Biochemist: What is the target, and where does the binder sit on it?

Structural biologist: It is a hemerythrin-like domain-containing protein from Terasakiella, possibly just one domain of it. The site is a helical surface that mixes acidic, polar and hydrophobic side chains.

Biochemist: The target sequence is: MFIELTPEYMLGIEAIDEQHLKICEWINTLHDHSQKDLNPNKITETLNNLAEYTQKHFSYEEKIMFKYKLPGLAEHIKQHREFFIILEAMMDEYLMLEEEEAKPFTNRLLNFLQEWLLDHIMKEDMKIRDVMTD

The binder, a nanobody, starts as: QVKLEESGGGLVQAGRSLRLSCAASEHFSSFLATGWFRQAPGKERESVAVIRGFSGATSYADSVKGRFTISRDNAKKTLYLQMNSLKPEDTAVYYCAARGFYSRDFGSWGQGTQVTVSS

Predicted structure:
């Protein structure tokens, strides 16, 4: 298992916590493919599924923030957009790689995904918990 | 196979505006990028405007920056090109195109719609 959300990352909001866990499942699937056979089609398929699910999750967070008039919505949307700008660029780069570059690149991609997700949860998504649980 | 269908072309006077539409058979999250291309008589097809599938980031050819705006309606599966301050040089067949996740090339294309800008 490459990434595991420990209890301090849980917001206590069932839908959001389940969505974060599902994103972690996709990241772990990407890691497994990168370690086993490094099959380009499986890597690309997994990245697409990760991107689609993450977009749905970001949309859900933004809708919740809008519905409850939570502060920081514009900044949250900006950070979500920046994530996808970076991810889309990395997906383009992956299609250009020479065979020997694939393993180091997927390791860099996995580190980006882990660091971004954990940092985003602790710094931004926890603000949702602080407002909604009070 | 993805199907793309353009509409909204026609004859228009220079300085006026026109809006092109492209109906897609799939949700735009199925594509890494979608965009508008054009081909004038005797010229190679060129990129006009592109919008990224997830971020929504846009890019434009230098010749159309400030005049053209690409946008989309995800619920309607429709891509738009708003063309303002049209010039005779904008006369071309305009194509809607989509790029999937397995190639850097745009692999799905509409049949095109003619835009003719008169003096």
């Amino acid at each position: 298992m490459f990434i595991e959300l420990t209890p301090e990352y849980m917001l206590g909001i069932e839908a959001i916590d389940e969505q974060h866990l599902k994103i972690c499942e996709w990241i772990n699937t990407l890691h497994d493919h990168s370690q086993k056979d490094l099959n380009p089609n499986k890597i690309t398929e997994t990245l697409n599924n990760l991107a689609e699910y993450t977009q749905k999750h970001f949309s859900y967070e933004e809708k919740i923030m809008f519905k409850y008039k939570l502060p920081g919505l514009a900044e949250h949307i900006k950070q979500h957009r920046e994530f996808f700008i970076i991810l889309e660029a990395m997906m383009d780069e992956y299609l250009m790689l020479e065979e020997e570059e694939a393993k180091p690149f997927t390791n860099r991609l996995l580190n980006f995904l882990q660091e971004w997700l954990l940092d985003h949860i602790m710094k931004e998504d926890m603000k949702i918990r602080d407002v909604m649980t009070d | 196979q993805v199907k793309l269908e353009e509409s909204g072309g026609g004859l228009v006077q220079a300085g006026r505006s026109l809006r092109l539409s492209c109906a897609a058979s799939e949700h735009f999250s199925s594509f890494l990028a979608t965009g508008w291309f054009r081909q004038a008589p005797g010229k190679e097809r060129e990129s006009v405007a592109v919008i990224r599938g997830f971020s929504g980031a846009t890019s434009y050819a230098d010749s159309v920056k400030g005049r053209f705006t690409i946008s989309r309606d995800n619920a309607k599966k429709t891509l738009y090109l708003q063309m303002n301050s049209l010039k005779p040089e904008d006369t071309a067949v305009y194509y809607c195109a989509a790029r999937g996740f397995y190639s850097r090339d745009f692999g799905s294309w509409g049949q095109g719609t003619q835009v003719t800008v008169s003096s």

How should I read the results?

Structural biologist: Structures and effects alike are computed, not measured, with each effect coming from a comparison of predicted interfaces. Numbering runs sequentially along each chain, not by an antibody scheme. Every design is compared with the template, the best sequence so far.

Biochemist: What happens with S55→G in CDR2 and R99→G in CDR3?

Structural biologist: The pair is expected to hurt. The binder's S55 rests against target F84 and I85 and hydrogen-bonds to E88 through both backbone and side chain, while its R99 forms a salt bridge with target D92. Glycines remove the hydroxyl and the charge, and the binder can no longer be placed reliably. Either loss could be responsible.

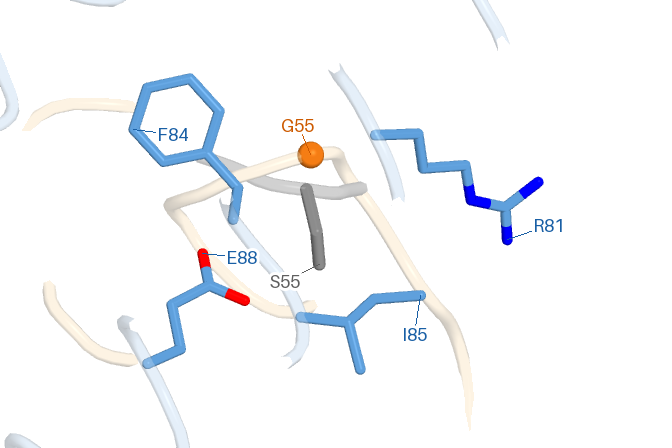
S55→G overlaid on the template's pose near target R81, F84, I85 and E88, with the old side chain gray, the new one orange and target residues blue. The close-ups each come from a single predicted structure, whose polar contacts are dashed; the text counts only contacts that most of the models share.

Biochemist: And F101→V, in CDR3?

Structural biologist: That is expected to hurt badly. The phenylalanine lies against target N48 and M91, and with valine no dependable pose emerges. In this version of the loop, the smaller side chain may leave too much of that surface uncovered.

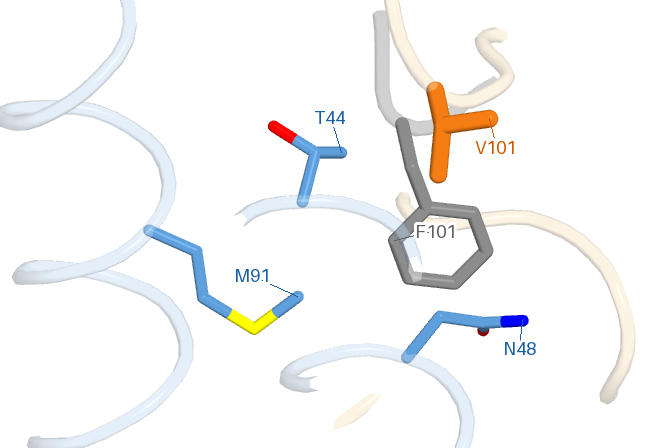
F101→V laid onto the template's pose, with target T44, N48 and M91.

Biochemist: What about R99→G with Y102→F?

Structural biologist: Together they are expected to hurt a great deal. The binder's Y102 leans on target N41 and T44. Phenylalanine keeps the ring but drops the hydroxyl, glycine removes the charge facing target D92, and the placement becomes uncertain. Both designs with R99→G fare poorly, though neither isolates it.

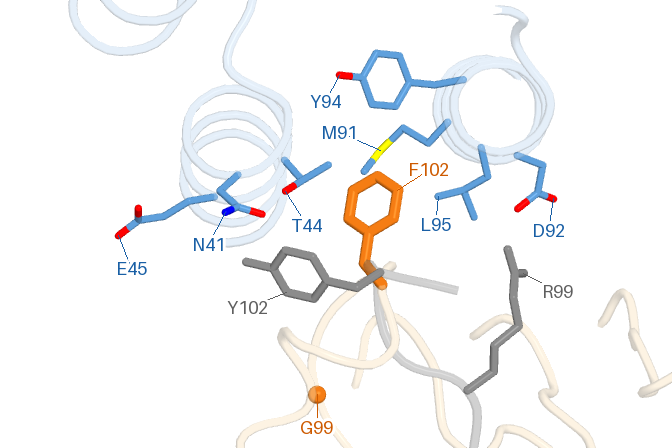
Y102→F and R99→G, with target N41, T44, E45, M91, D92, Y94 and L95.

Biochemist: Suppose CDR3 takes Y102→V and S103→Y.

Structural biologist: Those are expected to hurt severely. Valine replaces the ring lying on target N41 and T44, and tyrosine adds bulk where serine only grazes target L95. No clear binding arrangement is predicted, so I cannot separate their effects.

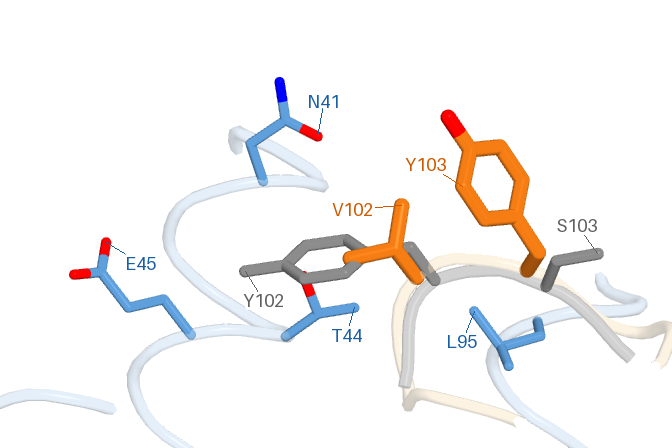
Y102→V and S103→Y, with target N41, T44, E45 and L95.

Biochemist: How do F101→W and R104→F fare?

Structural biologist: They are expected to hurt a lot. Tryptophan enlarges the ring against target N48 and M91, and phenylalanine replaces an arginine lying along target L95 and M96. Aromatic rings might seem suited to methionine and leucine, yet the binder finds no settled position. Crowding or the lost positive charge could explain it.

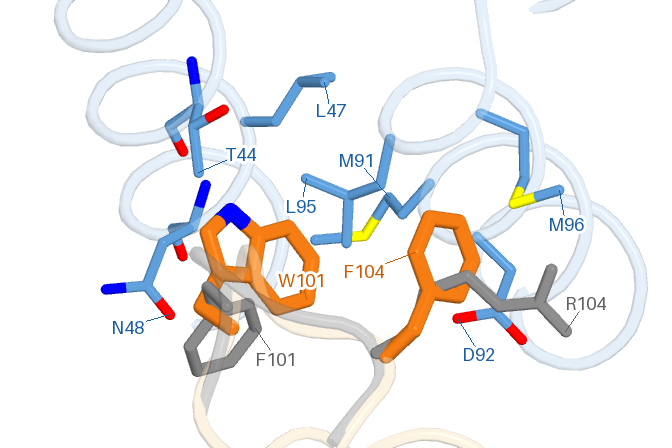
F101→W and R104→F on the template's pose, with target T44, L47, N48, M91, D92, L95 and M96.

Biochemist: What does R52→H do in CDR2?

Structural biologist: On its own, it is expected to hurt badly. The arginine runs along target E88 and makes a salt bridge with D92, whereas the histidine design has no trustworthy pose. Histidine is shorter and mostly uncharged at neutral pH, so it probably cannot maintain that pairing.

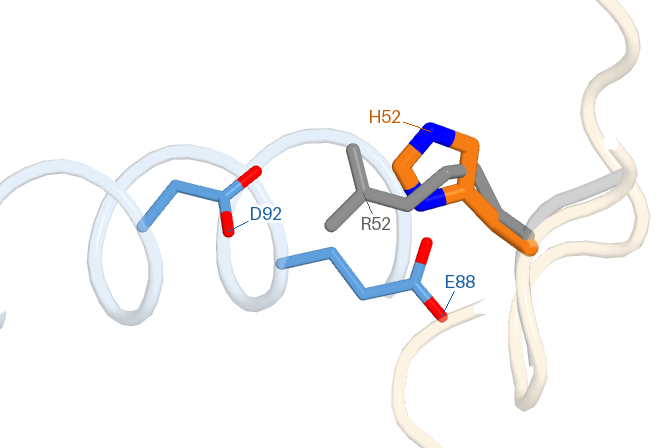
R52→H, with target E88 and D92.

Biochemist: And S29→N in CDR1 with S55→D?

Structural biologist: This combination is expected to hurt heavily. The binder's S29 only brushes target N48, E52 and Q55, while its S55 hydrogen-bonds to E88. With the mutations, the docking is unresolved. Aspartate would put a negative charge beside that glutamate, a plausible cause, but the asparagine may contribute.

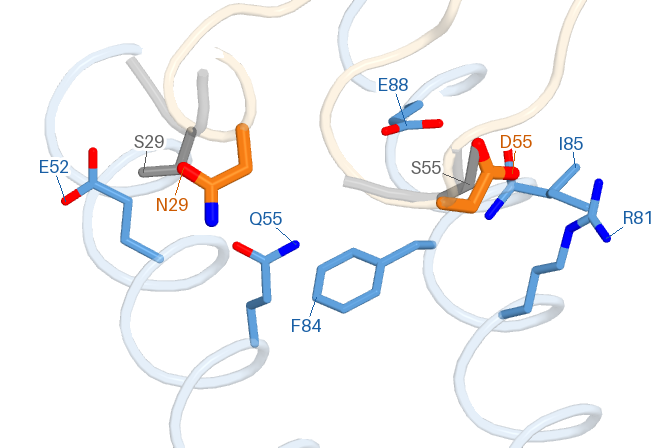
S29→N and S55→D superimposed on the template's pose, with target E52, Q55, R81, F84, I85 and E88.

Biochemist: What about S103→H?

Structural biologist: It is expected to hurt a great deal. The serine makes only glancing contact with target L95, yet histidine leaves the complex poorly defined. The contacts don't explain so large an effect, though a ring may fit awkwardly in this loop.

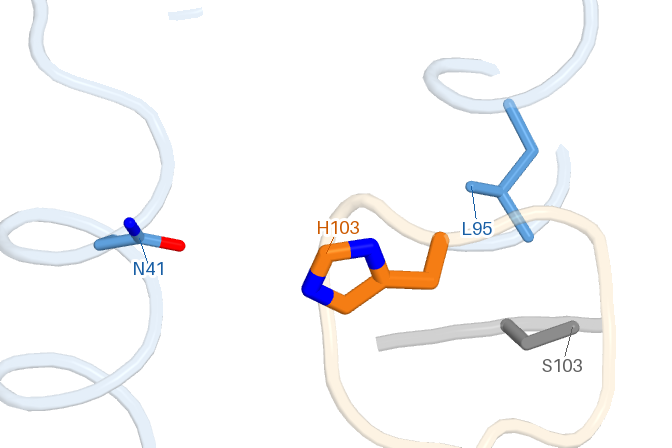
S103→H, with target N41 and L95.

Biochemist: And S29→D?

Structural biologist: That too is expected to hurt severely. The serine sits at the fringe of target N48, E52 and Q55, and the aspartate design yields no convincing pose. Repulsion from E52 is a reasonable guess, since charges can act without close packing.

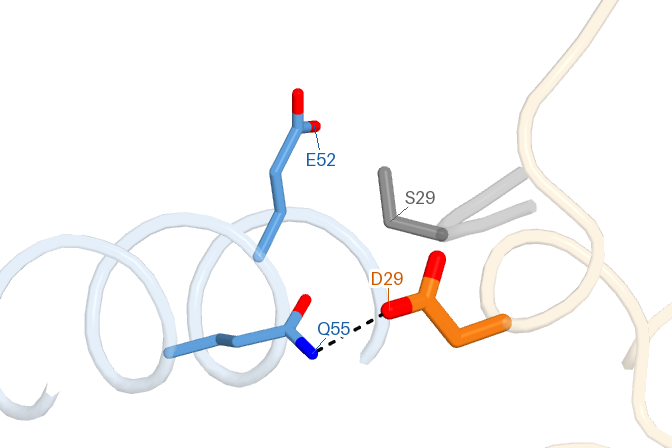
S29→D, with target E52 and Q55.

Biochemist: What comes of G56→D in CDR2 with Y102→S?

Structural biologist: These are expected to help, and the design becomes the template. Binder position 56 has no consistent target contact as either residue. At 102, the tyrosine's packing on target N41 and T44 gives way to a serine that lightly touches T44 and L95. Less contact doesn't explain a gain. The loop may sit more easily, but the credit belongs to the pair.

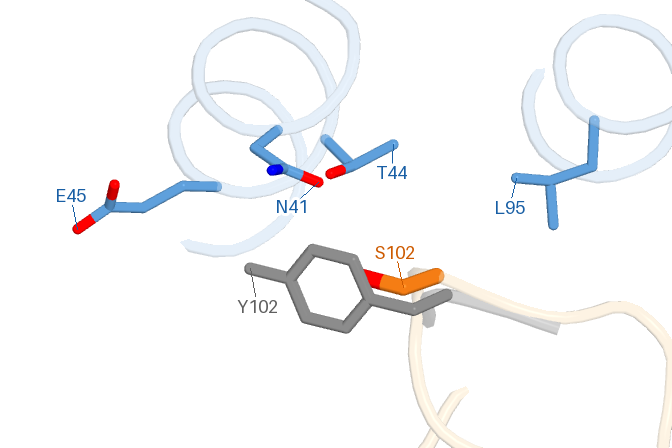
Y102→S, with target N41, T44, E45 and L95.

Biochemist: On that template, what does R99→Y do?

Structural biologist: It is expected to hurt badly. The arginine still pairs with target D92, and with tyrosine the binder's location becomes unclear. A neutral ring cannot form a salt bridge, so this single mutation suggests that the charge matters, in keeping with both glycine designs.

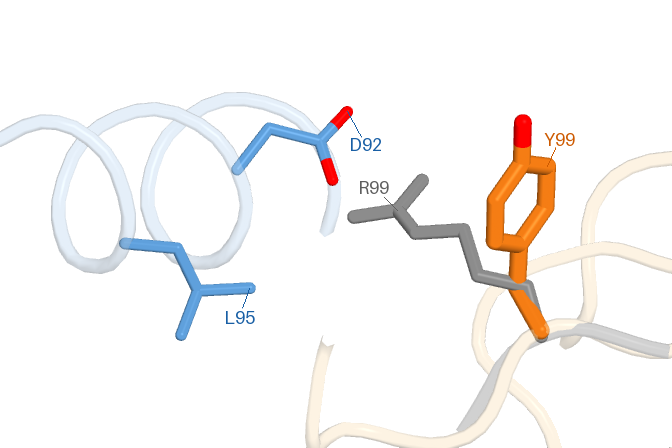
R99→Y laid onto the template's pose, with target D92 and L95.

Biochemist: And G53→K, in CDR2?

Structural biologist: The lysine is expected to help, so it joins the template. Glycine scarcely reaches target Q55 and E88, whereas lysine forms a salt bridge with target E52. The binder's L32 stops packing on target E88, and its R52 loses a hydrogen bond to that residue's backbone. The new charge pair apparently outweighs those losses.

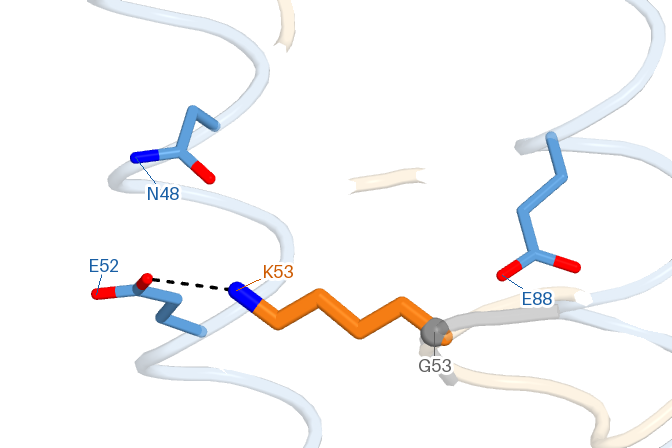
G53→K, with target N48, E52 and E88.

Biochemist: What about S55→G with S103→G?

Structural biologist: They are expected to hurt a lot. Here the binder's S55 packs on target F84 and I85, with backbone hydrogen bonds to R81 and E88 and a side-chain bond to E88. Its S103 just skims target L95. With two glycines, no reliable pose remains. The lost hydroxyl at 55 is a likely cause, although looser loops could also matter.

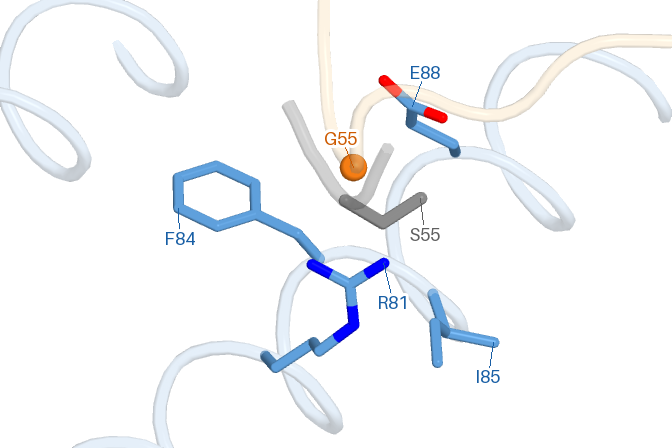
S55→G, with target R81, F84, I85 and E88.

Biochemist: How does R52→K compare?

Structural biologist: It is expected to make little difference, and the template keeps arginine. Lysine preserves both the packing on target E88 and the salt bridge with D92. Set beside histidine on the earlier template, this suggests the position needs a long, positive side chain.

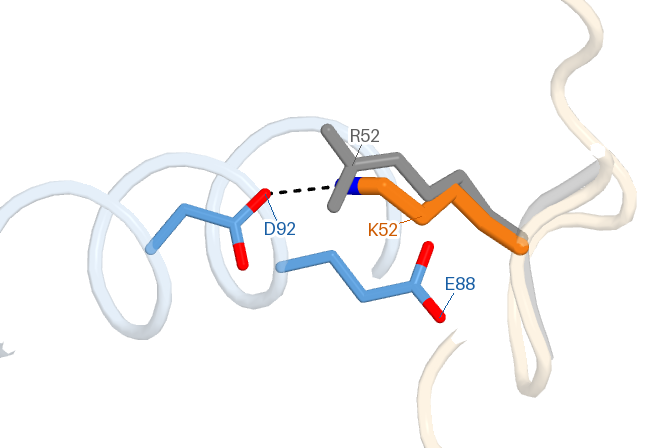
R52→K, with target E88 and D92.

Biochemist: What happens with F101→V and S103→Q?

Structural biologist: The two are expected to help, and both enter the template. Phenylalanine here packs only on target N48, while valine lies against T44 and N48. The binder's S102 also gains a hydrogen bond to T44. Glutamine, like serine, only brushes target L95. F101→V is expected to hurt in the starting sequence, so its surroundings seem to matter. Perhaps valine and serine at 102 can approach the helix together in a way that valine and tyrosine cannot.

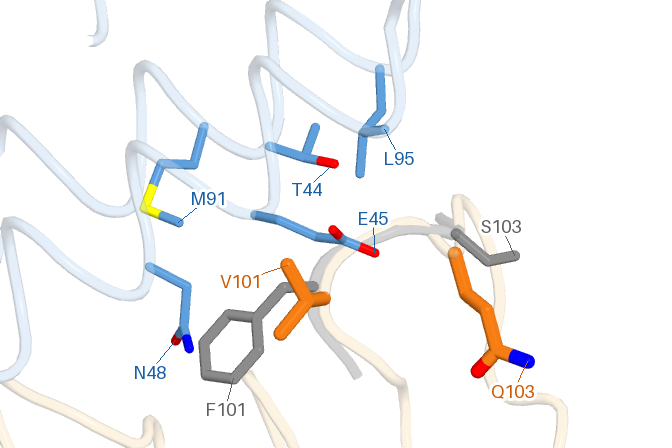
F101→V and S103→Q, with target T44, E45, N48, M91 and L95.

Biochemist: And the reversal, Q103→S?

Structural biologist: It is expected to leave things about the same, so glutamine stays. Either residue makes just a light contact with target L95. That points to valine as the main source of the previous gain.

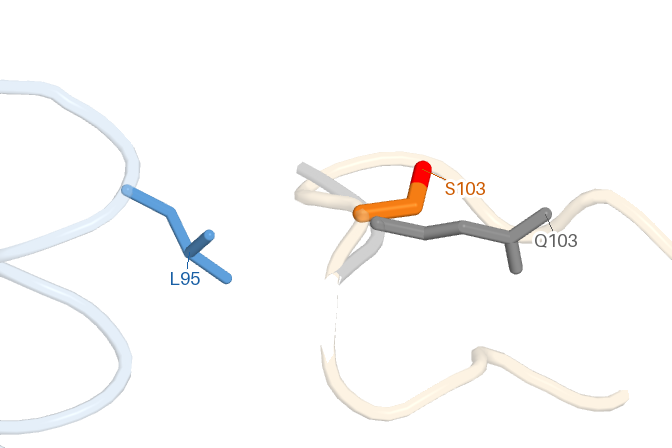
Q103→S, with target L95.

Biochemist: Which design comes out best overall?

Structural biologist: It carries G53→K, G56→D, F101→V, Y102→S and S103→Q. Its predicted interface is far better than the starting one, though only moderately confident. The sequence is: QVKLEESGGGLVQAGRSLRLSCAASEHFSSFLATGWFRQAPGKERESVAVIRKFSDATSYADSVKGRFTISRDNAKKTLYLQMNSLKPEDTAVYYCAARGVSQRDFGSWGQGTQVTVSS

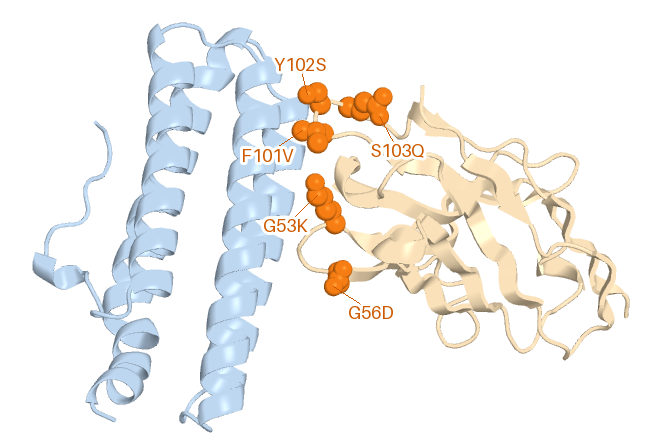
The final complex, with the target pale blue, the binder pale orange and side chains that differ from the start as orange spheres.

Biochemist: So what does this target want from a binder?

Structural biologist: The predictions favor long, positive side chains facing its acidic residues: arginine or lysine at binder 52 and arginine at 99 for target D92, and lysine at 53 for target E52. In the final design, that lysine also hydrogen-bonds to target N48.

The binder's F54 covers target A51, E52, Q55, F84 and E88, and the backbone from 53 to 55 hydrogen-bonds to E88. Binder L32 rests on target M91, and R104 on M96. Positions 32 and 54 are never mutated, and 104 only in a pair, so their preferences remain open. Serine looks worth keeping at 55, although it is never changed alone.

In CDR3, the predictions favor compact valine at 101 alongside serine at 102, against target T44 and N48, with serine or glutamine at 103. They disfavor histidine at 52 or 103, aspartate at 29, loss of the charge at 99, and valine at 101 in the otherwise unchanged starting sequence.